Client: What is the target, and where does the binder sit on it?

Consultant: It is a bacterial protein annotated as "RNA signal recognition particle 4.5S RNA". The site is a largely hydrophobic surface formed by helices, strands and a proline-rich loop. Every structure and every verdict on binding here is a computed prediction, with no measurement behind it.

Client: Here is the target sequence: MAYADGFLIPVPKKKLSAYKDISEKAGAIWMEHGALDYKECVGDDLFVEGMTATFPGTLNLKKGEAVIFSWILYKDRAHRDRVNKKVMADPRMAIPPQCPFDPARMLYGGFEALVDASTMKKKPARKAAKKAKKR

And here is the starting design, an 82-residue minibinder: SNPYVFVLILIPIAFAMLNGGGGYSPEDVQIAIDKAEAMLKALQNSKDRNDDSTKKLIKFLKKLIKALKKLRKRLKEAEANS

Computed backbone of the complex, before any changes:
Amino acid sequence: MAYADGFLIPVPKKKLSAYKDISEKAGAIWMEHGALDYKECVGDDLFVEGMTATFPGTLNLKKGEAVIFSWILYKDRAHRDRVNKKVMADPRMAIPPQCPFDPARMLYGGFEALVDASTMKKKPARKAAKKAKKR
Amino acid sequence: SNPYVFVLILIPIAFAMLNGGGGYSPEDVQIAIDKAEAMLKALQNSKDRNDDSTKKLIKFLKKLIKALKKLRKRLKEAEANS
């Protein structure tokens, strides 16, 4: 089953350029060691009328902060662990003079794909577009 | 010229180790400890060491290193008993 690491990070808007710079280099390292995909997304449409839970609310987002939503995709859990070992050992890692976000406020976790529509095989079957007959 | 790549790599992987993911050896955890200690020393010696964001990162890394050392000890004990 495909596997993902997922992240939600509050980042000061004034530090988004610095965040982008470091995430480009980090992403390149992950992809070189075999990750299937790496994305860093800045929040855009996060407030919908009628929603009781929101990304900003969950993160206690402060004025002047953006939400970063990130993921790294792998073939499976074992592949993720192998890639992470290689990435951790990579000599290109450098020591920051400043971090553009507070790592104590970062949310992260590993997720097994429950559904992966991009790899599902289609069966030759009757089209589901026909409406079910009512009894 | 971008010294910050380390933070985006170290923290997620260290948390994966701490959350009990199988397949990490004491040696894998030691690599994370070494890198975290190198980062901590660099921050403590930087001109910005008294900056609020740097102080928060230093505090976070001290807690992370302590947790990783505890994990490594537990994994070594498990190897000795197998």

How do they meet?

Consultant: The binder's opening loop and first helix supply most of the contacts, with L8 against target Y19 and F101, and I9 and I13 against target W30 and V87. Its other two helices and a connecting loop also touch the target. Each variant is compared with the template, meaning the best design so far.

Client: What does I31Y do, in the binder's second helix?

Consultant: It is predicted to leave binding about the same, so the template stays. The isoleucine only grazes target M88, whereas tyrosine rests against both M88 and A89. Meanwhile, binder K35 loses its packing against target M88 and M93, so the larger ring may simply trade one contact for another.

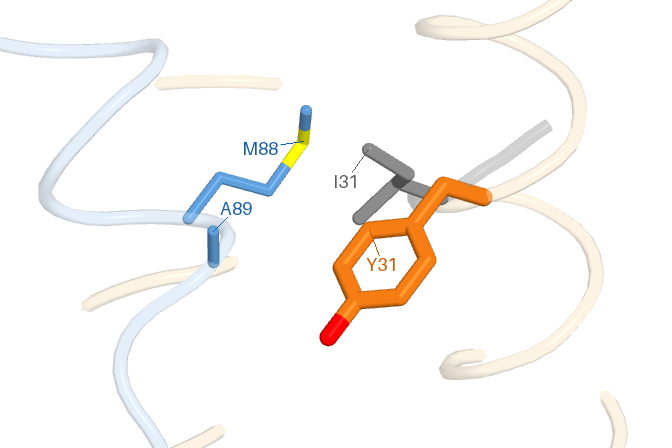
I31Y beside target M88 and A89, with the old side chain in gray, the new one in orange and target residues in blue. Dashes in these pictures mark polar contacts in a single prediction; only those that persist from model to model count as bonds in the text.

Client: And L43F, farther along that helix?

Consultant: The calculation has no real preference, and the mutation is not kept. Leucine touches P97 in the target's proline-rich loop, and phenylalanine extends that contact to P96 and Q98. Covering more of this loop apparently adds little.

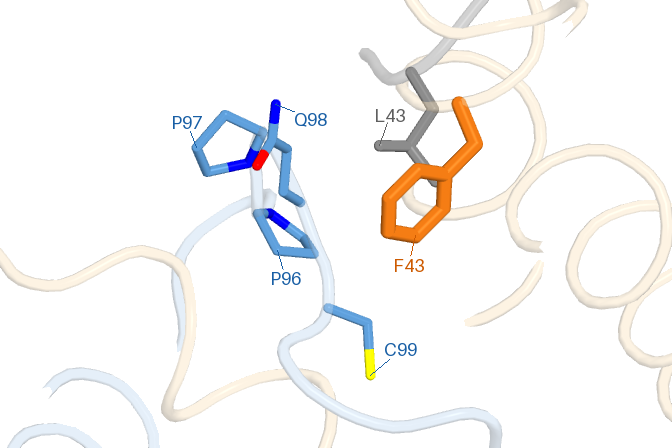
L43F with target P96, P97, Q98 and C99.

Client: What about V5N+I13Q?

Consultant: The pair is predicted to diminish binding and is dropped. In the template, binder V5 in the opening loop lies against target I22, K25 and A26, while binder I13 meets target W30, N84, V87 and M88. The variant cannot be placed reliably on the target, so its contacts are unknown. Polar amides plausibly suit these mostly greasy patches poorly, but neither mutation can be blamed separately.

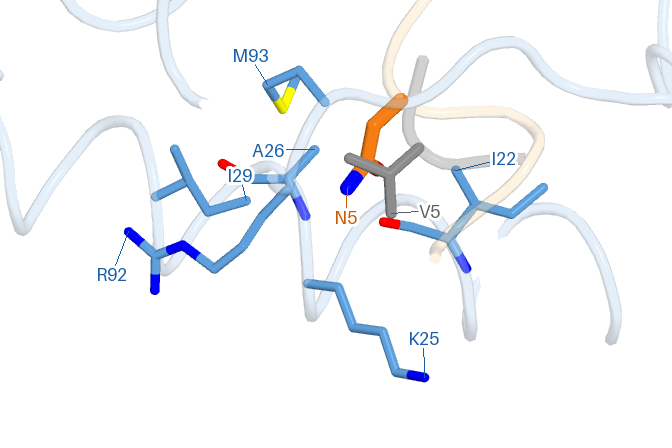
V5N with target I22, K25, A26, I29, R92 and M93.

Client: How does K35G fare?

Consultant: It is a predicted loss, so lysine stays. From the second helix, binder K35 hydrogen-bonds to the backbone of target M88 and leans on M88 and M93. With glycine, no trustworthy bound arrangement emerges. Glycine has no side chain to make those contacts and also tends to loosen helices, and either effect could matter.

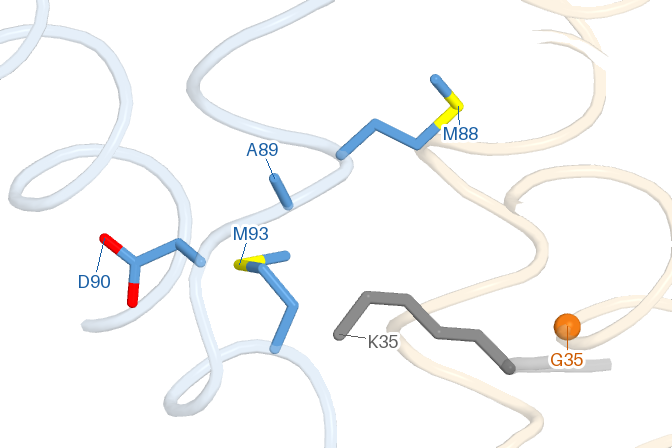
K35G near target M88, A89, D90 and M93.

Client: What happens with P3G+P12K?

Consultant: This variant is predicted to boost binding greatly and becomes the template. In the opening loop, binder P3 touches target P97, while glycine makes no lasting contact. In the first helix, binder P12 touches only target F7. Lysine keeps that contact, adds target W30, forms a salt bridge with E40 and hydrogen-bonds to S70. Elsewhere, binder N19 and Y24 gain packing against target Y108 and N84 respectively, and the binder's G23 backbone bonds to target D81.

Lysine seems well suited, since its hydrocarbon stem can pass aromatic rings while its charged tip reaches polar partners on the target's strands. Still, removing either proline may also relax the backbone, and the credit belongs to the pair.

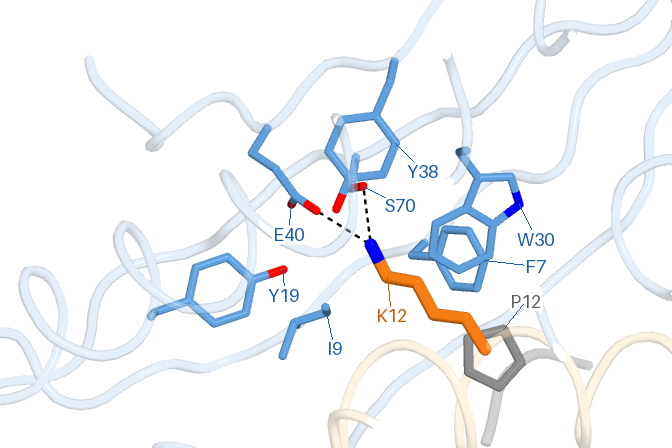
P12K with target F7, W30, E40, S70 and their neighbors.

Client: Does S1M change anything?

Consultant: It is predicted to be harmless but no help, and is left out. Serine at the binder's tip has no stable contact, and methionine only brushes target K25. A chain end is probably too mobile to profit from so light a touch.

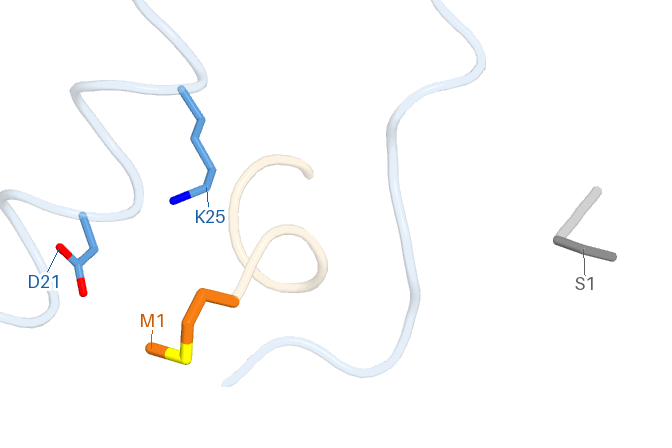
S1M near target D21 and K25, with the old binder laid onto the new pose.

Client: What about L43A?

Consultant: That is a predicted gain, and it joins the template. Alanine barely reaches target P97, where leucine sits against it. Elsewhere, binder L8 regains contact with target Y19, and binder F6 loses target A94. The local contacts do not explain the gain. Since phenylalanine here is neutral, there is no simple trend with size, though a small, helix-friendly residue may let the binder settle differently.

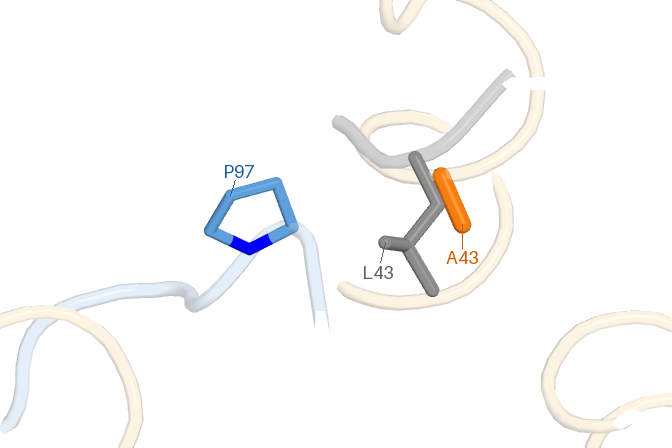
L43A beside target P97.

Client: And I31L?

Consultant: Predicted binding is essentially unchanged, so isoleucine remains. In this template it packs against target M88. Leucine adds target A89, but binder A32 loses its own contact with M88. As with tyrosine here, the packing seems merely to be redistributed.

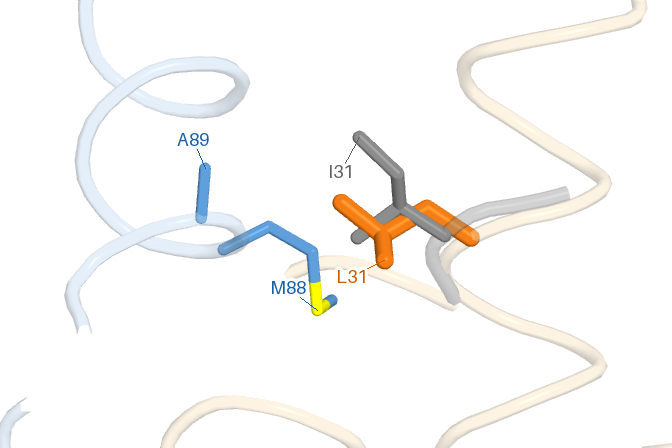
I31L with target M88 and A89.

Client: How about Y24L, in the loop between the first two helices?

Consultant: This variant is expected to be a weaker binder and is set aside. Tyrosine hydrogen-bonds to target D81 and N84 and lies against both of them and K85, whereas leucine only skims K85. A backbone bond to target D81 shifts from binder G23 to G22. New contacts from binder A16 to target Y108 and binder K35 to target D90 evidently do not compensate. This polar patch appears to suit a ring that can both pack and hydrogen-bond.

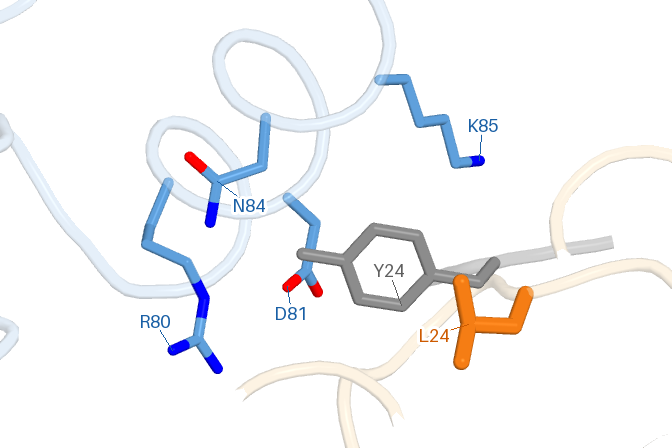
Y24L with target R80, D81, N84 and K85.

Client: What comes of A16W+A32K?

Consultant: It is strongly disfavored by the calculation, and both alanines stay. Binder A16 touches only target R80, while tryptophan spreads over R80, D81, N84, K85 and M88 and hydrogen-bonds to D81. Binder A32 rests on target M88, but lysine there finds no steady partner. Although binder K12 gains a bond to target Y38, binder I9 loses target M93, L10 loses target M88, and G23 loses its bond to target D81. The tryptophan may displace its neighbors, or the lysine may fit badly beside M88; this variant cannot separate the two.

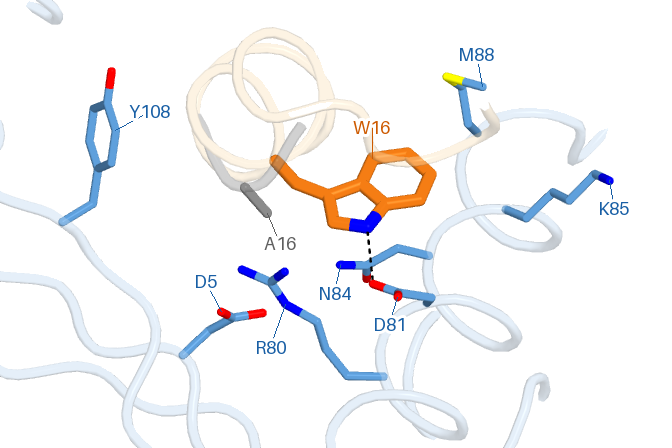
A16W with target residues including R80, D81, N84, K85 and M88.

Client: And L8V+K12T, both in the first helix?

Consultant: Together they are predicted to be harmful, so neither is kept. Binder L8 reaches target Y19, I22, S23 and F101, but valine retains only I22. Threonine at binder position 12 still touches target F7 and W30, yet lacks the salt bridge to E40 and the bond to S70. Packing elsewhere shifts both ways. Both replacements are shorter and beta-branched, so lost reach or a less stable helix could be responsible, at either position.

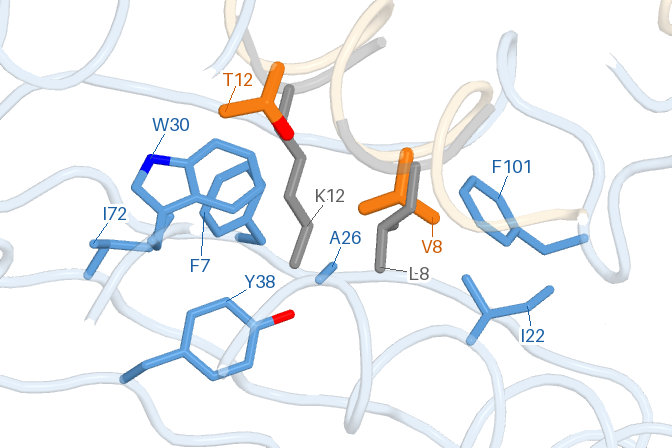
L8V+K12T with target residues including F7, I22, W30 and F101.

Client: What does F6N do, in the opening loop?

Consultant: It brings a large predicted gain and is carried into the template. Phenylalanine lies against target M93, whereas asparagine hydrogen-bonds to the backbone of target I22. Binder Y4 leaves target I22 and Q98 and forms a backbone-to-backbone bond with target A94, while binder V5 lets go of target K25. Binder I9 also gains target I29, and binder K35 bonds to the backbone of target D90. The smaller polar residue seems to let the loop reseat, exchanging some packing for well-directed hydrogen bonds.

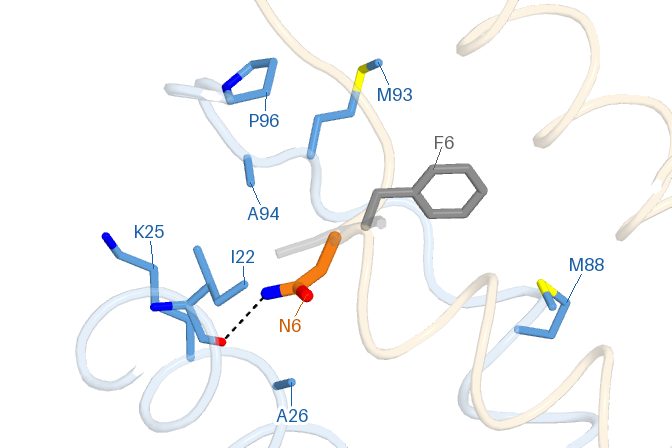
F6N with target residues including I22, K25, M93 and A94.

Client: How does L8Y compare?

Consultant: It is predicted to diminish binding sharply, so leucine stays. Tyrosine keeps the leucine's contacts with target Y19, I22, S23 and F101, adds A26, and hydrogen-bonds to Y19, Y38 and E40. However, binder Y4 loses its backbone bond to target A94, binder I9 swaps target I29 for M93, and binder I31 loses target A89. The ring may be too large to fit without shifting the binder, and its new bonds may not repay the cost of burying a hydroxyl.

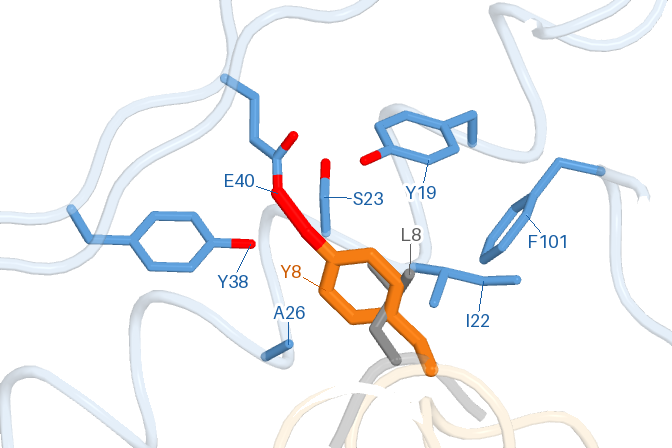
L8Y with target Y19, I22, S23, A26, Y38, E40 and F101.

Client: What about I9K, next door?

Consultant: The calculation disfavors it, and the template is unchanged. Binder I9 nestles among target A26, I29, W30 and V87. Lysine keeps W30 and V87, adds M93 and bonds to the target backbone at V87 and D90, but gives up A26 and I29. It forms no salt bridge, unlike binder K12, so its charge is probably poorly compensated in this hydrophobic spot.

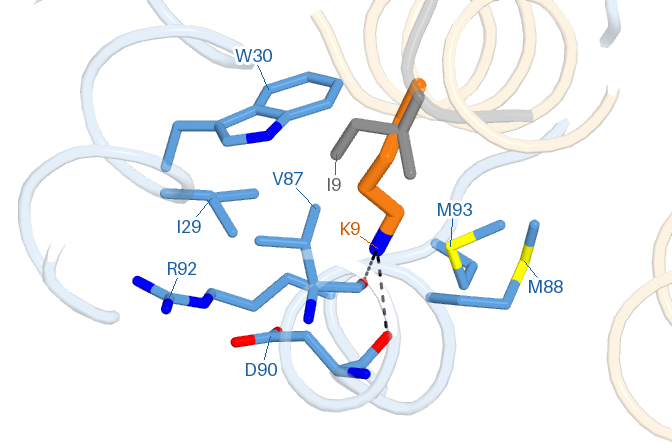
I9K with target residues including I29, W30, V87, D90 and M93.

Client: And Y4F?

Consultant: It is predicted to be neutral and is not adopted. The ring's contact moves from target P96 to P97, while the backbone bond to target A94 persists. That suggests the hydroxyl is dispensable.

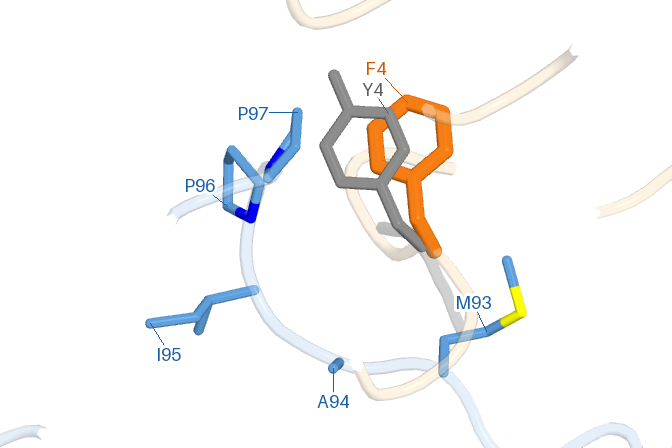
Y4F beside the target loop from M93 to P97.

Client: What does A78E do, in the third helix?

Consultant: Binding is expected to stay much the same, so alanine remains. Neither residue makes steady contact with the target, and the added charge probably just faces solvent.

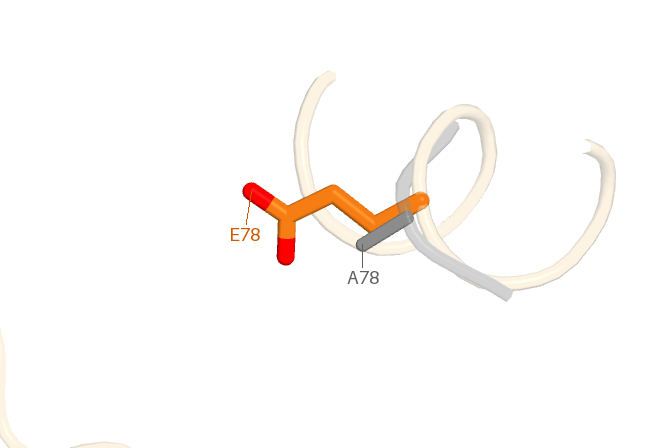
A78E, with no target residue close enough to be drawn.

Client: Which design comes out best overall?

Consultant: The one carrying P3G+F6N+P12K+L43A. It is expected to be a far stronger binder than the starting design, and its interface is modelled with confidence. Its sequence is: SNGYVNVLILIKIAFAMLNGGGGYSPEDVQIAIDKAEAMLKAAQNSKDRNDDSTKKLIKFLKKLIKALKKLRKRLKEAEANS

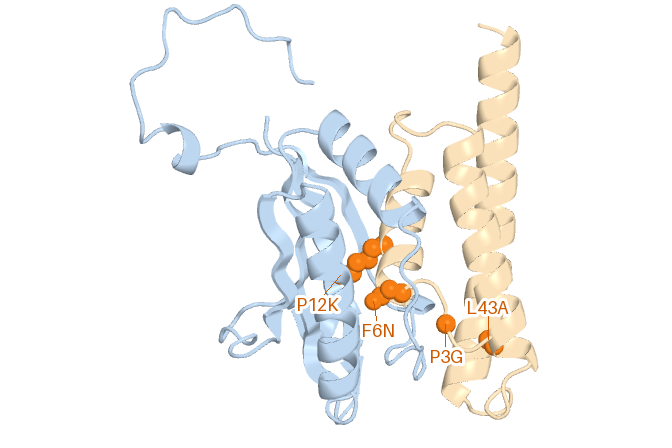
The final complex, with the target in pale blue, the binder in pale orange and side chains that differ from the start as orange spheres.

Client: So what does this target want from a binder?

Consultant: The predictions favor a first helix with medium-sized aliphatic side chains: L8 against target Y19 and F101, and I9 and I13 around target W30 and V87. Among them sits a long, positively charged K12 that reaches target E40 and S70, although its evidence comes only from paired mutations.

Around that core, they favor well-placed hydrogen bonds, from binder N6, K35 and the backbone of position 4 to the target's backbone, and from binder Y24 to target D81 and N84. Alanine is preferred at binder position 43, while positions 1, 4, 31 and 78 tolerate the replacements tried.

They argue against tyrosine at binder position 8, lysine at 9, leucine at 24 and glycine at 35, as well as the pairs V5N+I13Q, A16W+A32K and L8V+K12T. Extra contacts from a bigger side chain are no assurance of a predicted gain, especially when other residues lose theirs.